Q: The surface this nanobody covers is a patch of strands and loops, rich in aromatic and charged side chains, on a 3-keto-disaccharide hydrolase domain-containing protein from Planctomycetota.

The target is: MLRCILLAILATMGSSCLQAGETRTWEGKWNNRKYNTTGPLKCVASSDDSGKWKATFTGLFKGDPFKYEATFQSKPMGKQLNLSGDAVIRGHQYQWTGSMKGNMLNGKYKSNIGYFGAFVLKEKK

The starting binder, our first template, is: QLQLVESGGGLVQAGGSMRLSCAASRNFDDFSVGWHRQAPGKQRELVAKIFEESIRYADSVKGRFTISRDNTKNTVYLQMNSLKVEDTAVYYCAARRFMSPEEYWGQGTQVTVSS

Predicted complex (target, then binder):
């Protein structure tokens, strides 16, 4: 009961008890601090009962669309979820940490090719 | 740095086919690679671009041109079919590493389509 209600509040709408697998969307910007470049980023993701998320990230760099799949784990920490994840993108290892708090999805990433930066995304209905 | 060399251009009759190659001096798997062309008196235009599974074509070449990539040979190709006189141009290969502002260009190869 209480867990279902809390999930509904965070999800903005709908039945709270049926939140596992619900798809959520965040939009905002990525940056790459190695090159001081930036662009739009969208995350569409859903979680299972264990706090494991499956996500699709799409974005643009100078008119070039890019897309990758990722998984990440969430852990409750007070009023937020702490996030950690990995991805292999074009043969390169990326690691990131972040948080979901309110309607924000924020992360910091680094890679084995020296890229590092952040993304700041706001949830959309 | 990255060096790009185009080859395969030349003279072809309208309705014919030609394949251009863009060879890179090193591995460029994480680069967006595109073919551009510049006809006499016109601005350079994007013809086709490939990045991972994302492929994009100019409307004027859709259905006739195909871009493809062989990472084992560090080479990107442009297959041009059903060539028209208006396809006559210098064709350039360009590459940009993902998230980097740097863009690398070849010196171009002439394609001439005669009627």
């Amino acid at each position: 009961m209480l867990r279902c209600i809390l999930l509904a509040i965070l999800a903005t709408m709908g039945s709270s008890c049926l939140q596992a697998g619900e798809t959520r969307t965040w939009e905002g910007k990525w940056n790459n601090r190695k090159y001081n470049t930036t662009g739009p980023l969208k995350c569409v993701a859903s979680s299972d009962d264990s706090g494991k998320w499956k996500a699709t990230f799409t974005g643009l760099f100078k008119g070039d669309p890019f897309k990758y799949e990722a998984t990440f784990q969430s852990k409750p920490m007070g009023k937020q979820l702490n996030l950690s994840g990995d991805a292999v993108i074009r043969g390169h290892q990326y690691q990131w940490t972040g948080s979901m708090k309110g309607n924000m999805l924020n992360g910091k990433y680094k890679s084995n090719i020296g890229y590092f930066g952040a993304f700041v995304l706001k949830e959309k209905k | 740095q990255l060096q790009l060399v185009e080859s395969g251009g030349g003279l072809v009759q309208a309705g014919g086919s030609m394949r251009l190659s863009c060879a890179a001096s090193r591995n460029f798997d994480d680069f967006s690679v595109g073919w551009h062309r510049q006809a006499p008196g016109k601005q350079r235009e994007l013809v086709a671009k490939i990045f991972e599974e994302s492929i994009r074509y100019a409307d004027s070449v859709k259905g006739r041109f195909t871009i493809s990539r062989d990472n084992t040979k560090n080479t990107v190709y442009l297959q041009m079919n059903s060539l028209k006189v208006e396809d006559t141009a210098v064709y350039y290969c360009a590459a940009r590493r993902f998230m980097s502002p740097e863009e690398y260009w070849g010196q171009g190869t002439q394609v001439t389509v005669s009627s």

How should I read the comparisons?

A: The structures and binding outcomes are all predictions, with no measurements behind them. The template is the best design so far, and numbering is sequential along each chain, not by an antibody scheme.

Q: Would S100K, in CDR3, raise or lower binding?

A: Raise it, most likely, so it joins the template. Lysine rests against target Tyr35, as serine does. Binder Phe51 gains contact with target Asp64 and binder Pro101 with target Thr37, while binder Asp30 leaves target Arg90, so the benefit may be indirect.

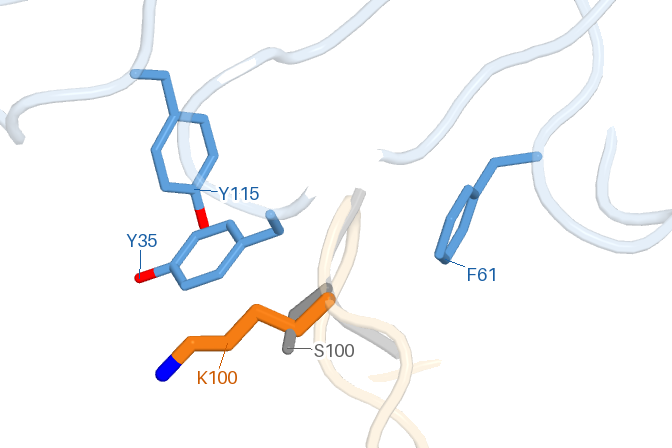
S100K, with the old side chain gray, the new one orange, and target Tyr35, Phe61 and Tyr115 blue. Dashes in these pictures mark polar contacts in a single prediction; a bond that most other predictions lack is treated as absent in the text.

Q: I need a binder at least as good as the template. Does S32N with P101M clear that bar?

A: No, it is predicted to fall far short. In the template, CDR1's Ser32 hydrogen-bonds to target Asp64, and CDR3's Pro101 lies against target Tyr35 and Thr37. The variant has no reliable placement, and neither substitution can be blamed alone.

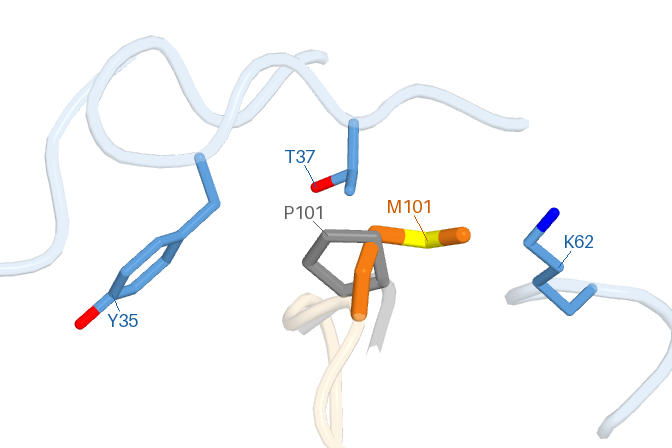
P101M beside target Tyr35, Thr37 and Lys62.

Q: Suppose K100Y were present. Would this be a poorer binder?

A: Yes, a poorer one in the model. Tyrosine trades contact with target Tyr35 for a hydrogen bond to target His92. Binder Met99 and Pro101 both lose their hold on target Thr37, suggesting that the ring shifts the loop.

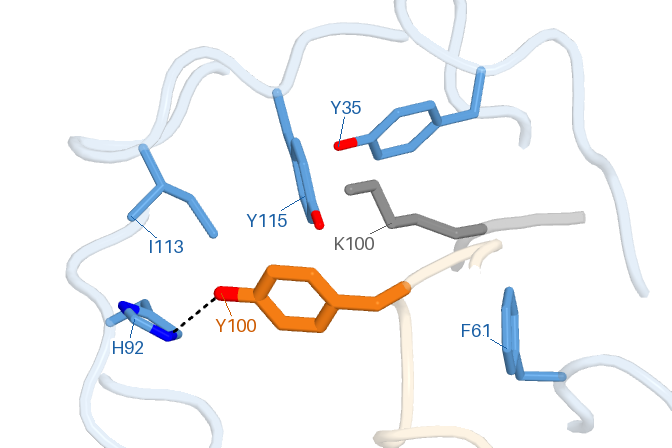
K100Y with target Tyr35, His92 and Tyr115.

Q: What is your verdict on S32H with M99L: help, hindrance or neither?

A: A predicted hindrance. Histidine touches target Phe61 and Asp64 but lacks serine's hydrogen bond. In CDR3, leucine keeps methionine's contacts with target Trp30, Thr37 and Tyr115, adding Asn32 and Phe61. Extra contact need not mean a better fit, though this round cannot separate the two substitutions.

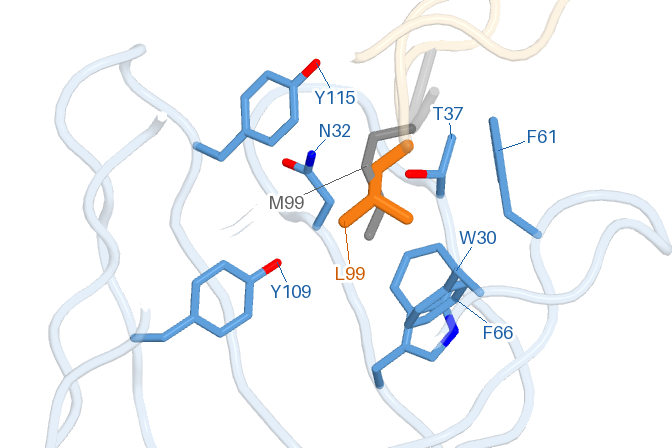
M99L among target Trp30, Asn32, Thr37, Phe61 and Tyr115.

Q: Is binding preserved with S32A?

A: Yes, essentially preserved in the prediction, and the template keeps serine. Alanine only grazes target Asp64, so serine's hydrogen bond there seems dispensable.

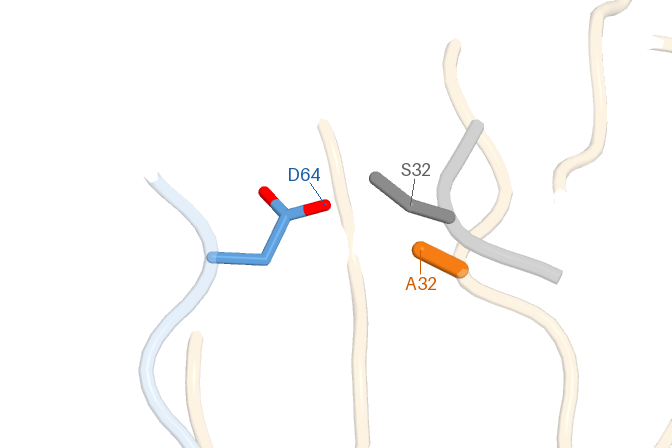
S32A beside target Asp64.

Q: Is complex formation favoured or disfavoured by M99Q with K100G?

A: Disfavoured, as modelled. Glutamine gains a hydrogen bond to target Asn32 but loses methionine's contact with target Tyr115. Glycine scarcely reaches target Tyr35, where lysine sits. Either substitution could carry the cost.

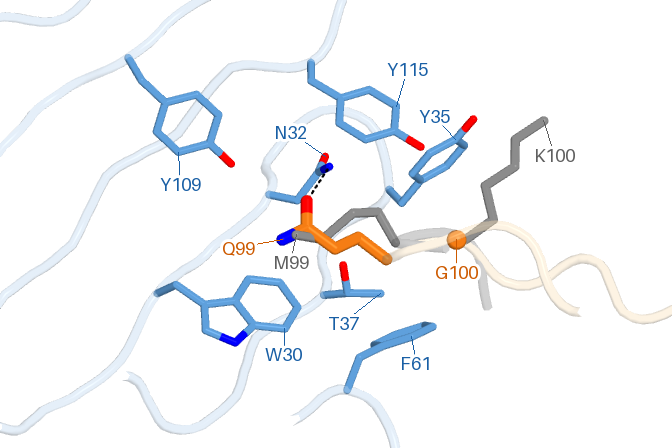
M99Q and K100G with target Trp30, Asn32, Tyr35 and Tyr115.

Q: Would R97V be expected to raise or lower binding?

A: Neither; predicted binding is about the same, and the template stands. Both side chains merely brush target Phe61, so this CDR3 position appears to contribute little here.

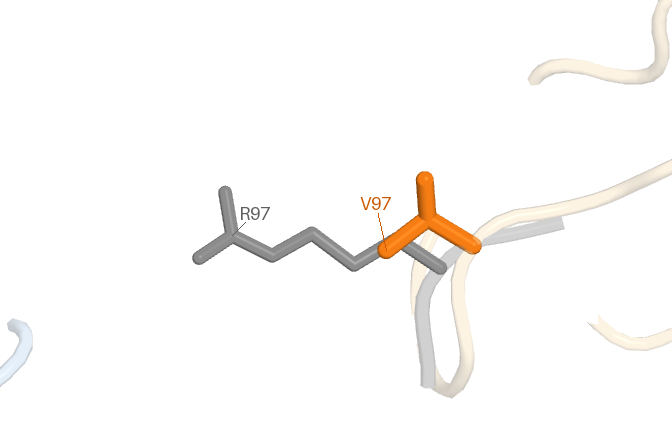
R97V, with no target residue close enough to draw.

Q: Does F51D at least match the template?

A: No, its computed binding falls far short. CDR2's Phe51 lies against target Asp64 and Arg90, whereas the variant finds no dependable binding position. Aspartate plausibly removes a broad packing surface and puts negative charge beside target Asp64.

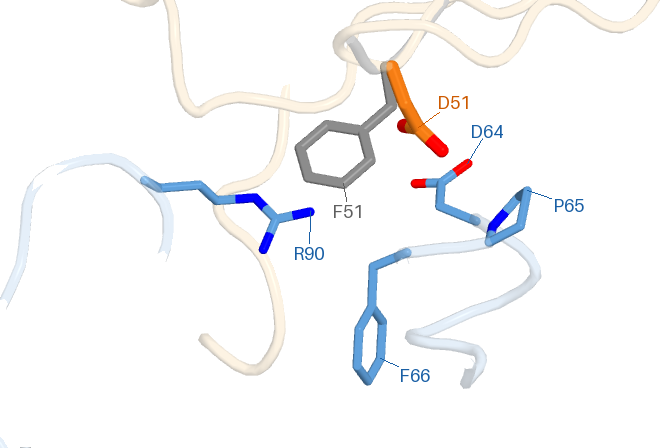
F51D laid onto the earlier design's pose, with target Asp64, Pro65, Phe66 and Arg90.

Q: Would F51W make a poorer binder?

A: No, it is predicted to be about as good, and phenylalanine stays. Tryptophan keeps those contacts and hydrogen-bonds to the backbone of target Pro65, while binder Met99 loses its backbone bond to target Thr37. Either aromatic ring seems to serve.

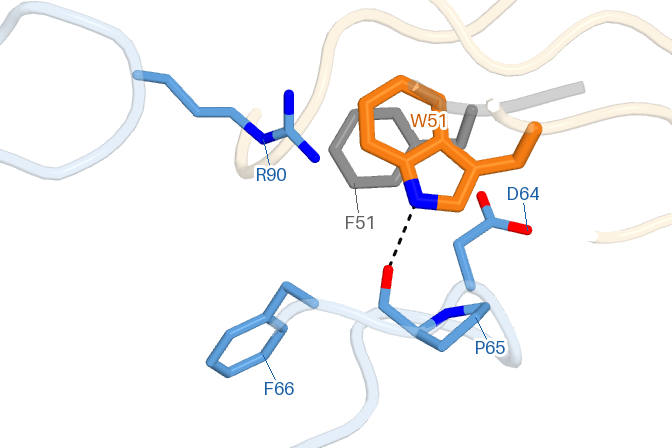
F51W with target Asp64, Pro65, Phe66 and Arg90.

Q: Is P101K a help, a hindrance or neither?

A: A large predicted hindrance. Proline nestles against target Tyr35 and Thr37; with lysine, no trustworthy complex emerges. Proline's compact ring restricts the backbone and may hold CDR3 in shape.

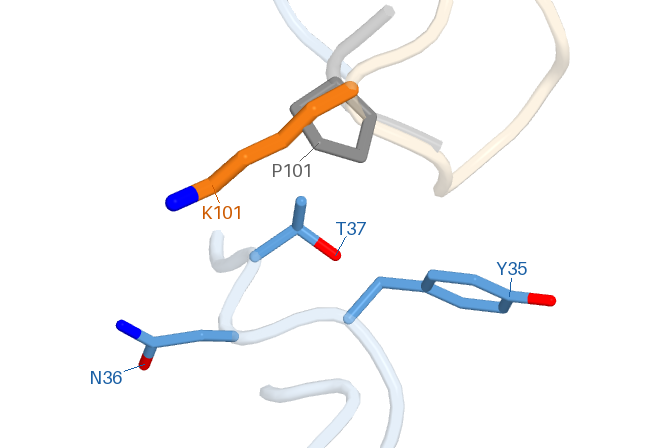
P101K near target Tyr35, Asn36 and Thr37.

Q: Does E52D with M99Q preserve binding?

A: Predicted binding is preserved and improved, and both enter the template. In CDR2, aspartate retains glutamate's salt bridge to target Arg90. Glutamine keeps methionine's contacts and adds hydrogen bonds to target Asn32, Tyr94 and Tyr109. Its amide plausibly suits these polar groups among the rings, but the credit belongs to the pair.

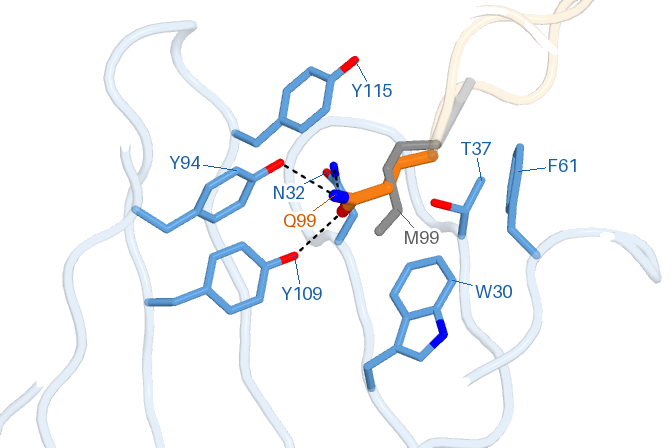
M99Q among target Trp30, Asn32, Tyr94, Tyr109 and Tyr115.

Q: On this template, does K100G favour or disfavour the complex?

A: It strongly disfavours it in the model. Glycine all but loses lysine's contact with target Tyr35, and binder Gln99 loses its bond to target Tyr94. Less packing and a floppier loop could both contribute.

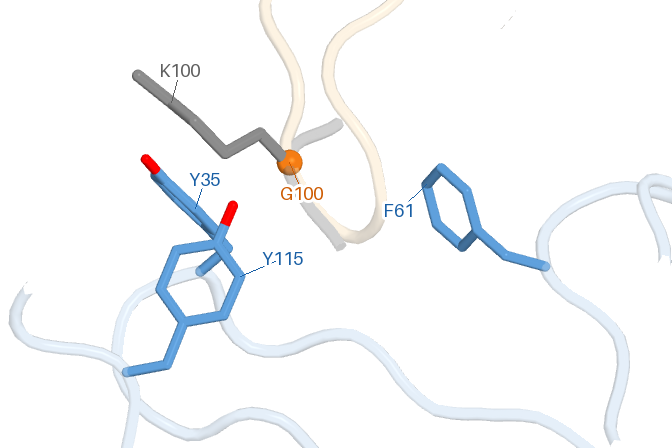
K100G with target Tyr35, Phe61 and Tyr115.

Q: Would Q99E raise or lower binding?

A: Lower it sharply, by prediction. Glutamate has the same partners as glutamine, so those contacts do not explain the drop, although binder Phe98 also leaves target Arg90. One possibility is the cost of burying a charge among aromatic rings.

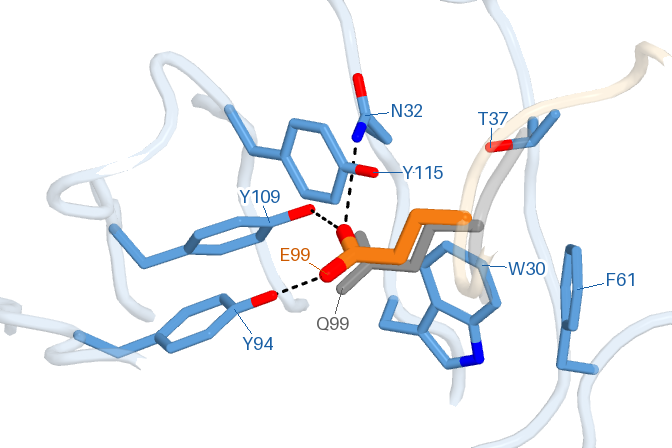
Q99E among target Trp30, Asn32, Tyr94, Tyr109 and Tyr115.

Q: Does F98L with Q99K meet the template's standard?

A: No, it is expected to fall far below it. Binder Phe98 normally meets target Phe61, Phe66 and Arg90, next to binder Gln99's hydrogen bonds, but this variant cannot be placed with confidence. The lost ring, the added charge or both may be responsible.

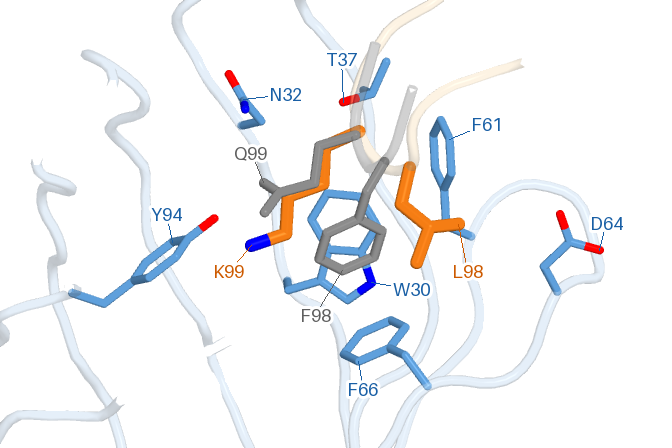
F98L and Q99K laid onto the earlier design's pose, with target Trp30, Asn32, Phe61 and Phe66.

Q: Suppose D52Q and P101W were present. Would the binder be poorer?

A: Yes, far poorer as computed, with no reliable bound arrangement. Glutamine cannot form aspartate's salt bridge to target Arg90, and bulky tryptophan replaces the proline against target Tyr35 and Thr37. That echoes the other rounds replacing this proline, without isolating the cause.

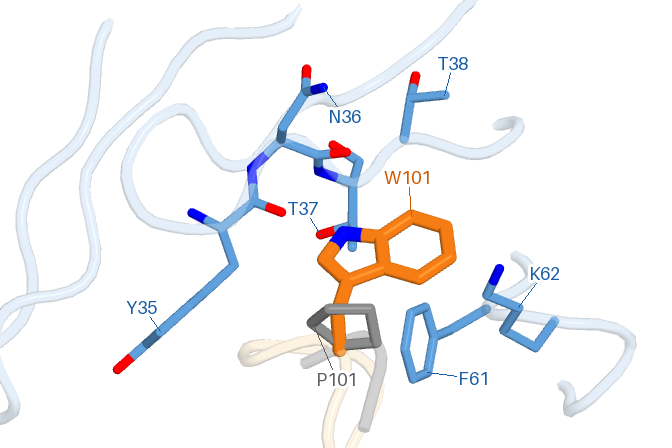
P101W laid onto the earlier design's pose, with target Tyr35, Asn36 and Thr37.

Q: What is your verdict on S54L?

A: A major hindrance to predicted binding. Leucine keeps this CDR2 serine's contact with target Pro65 and adds Phe66. The contacts offer no clear reason for the loss.

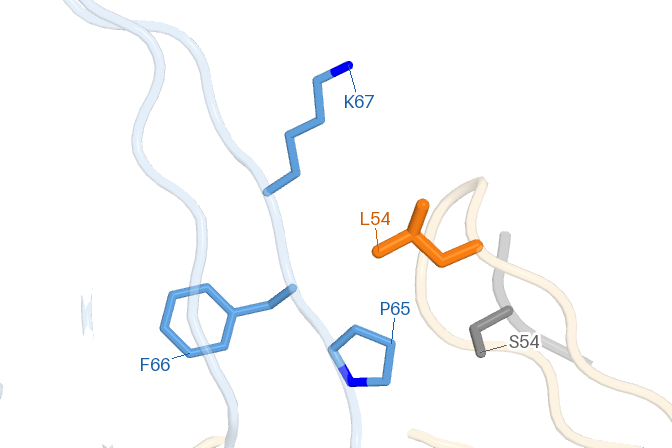
S54L beside target Pro65, Phe66 and Lys67.

Q: Is binding preserved with D29I?

A: Preserved and improved in the prediction, so it joins the template. This CDR1 position loses a backbone hydrogen bond to target Arg90 and now hardly touches it. However, binder Asp30 gains a salt bridge to that arginine, and binder Arg97 replaces Asp30 in hydrogen-bonding to target His92. The gain may come from these rearrangements.

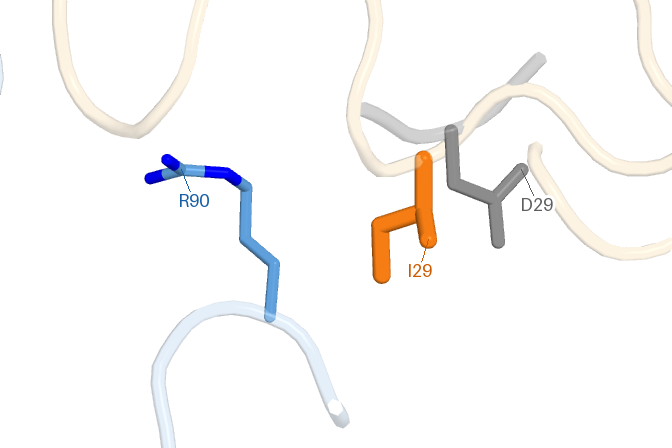
D29I beside target Arg90.

Q: Which design is best overall?

A: The one carrying D29I, E52D, M99Q and S100K, which is predicted to bind far better than the start, with a confidently modelled interface.

Its sequence is: QLQLVESGGGLVQAGGSMRLSCAASRNFIDFSVGWHRQAPGKQRELVAKIFDESIRYADSVKGRFTISRDNTKNTVYLQMNSLKVEDTAVYYCAARRFQKPEEYWGQGTQVTVSS

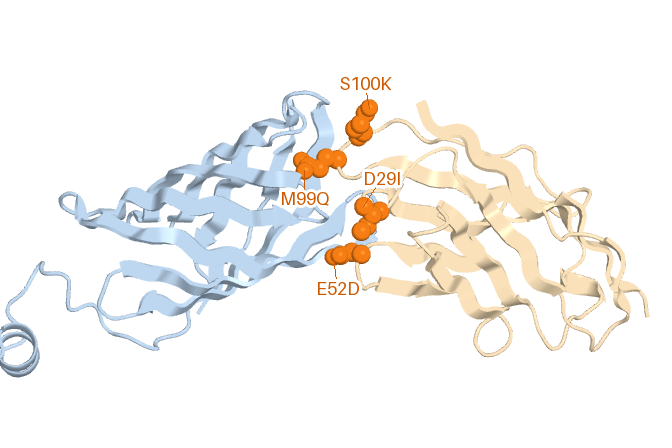
The whole final complex, with the target pale blue, the binder pale orange and side chains differing from the start as orange spheres.

Q: What does this target want from a binder?

A: The predictions favour a CDR3 fitted to the aromatic patch. That means binder Phe98 against target Phe61 and Phe66, a neutral Gln99 bonding to target Asn32, Tyr94 and Tyr109, and binder Lys100 and Pro101 against target Tyr35.

Around it, they favour an aromatic ring at binder position 51, serine over leucine at 54, and isoleucine over aspartate at 29. The best model also pairs opposite charges: binder Asp30 and Asp52 with target Arg90, and binder Lys49 and Arg56 with target Asp64, though no round isolates those bridges.

Alanine at binder position 32 and valine at 97 are tolerated on an earlier template. The predictions argue against aspartate at 51, a charge at 99, glycine or tyrosine at 100, and replacing Pro101.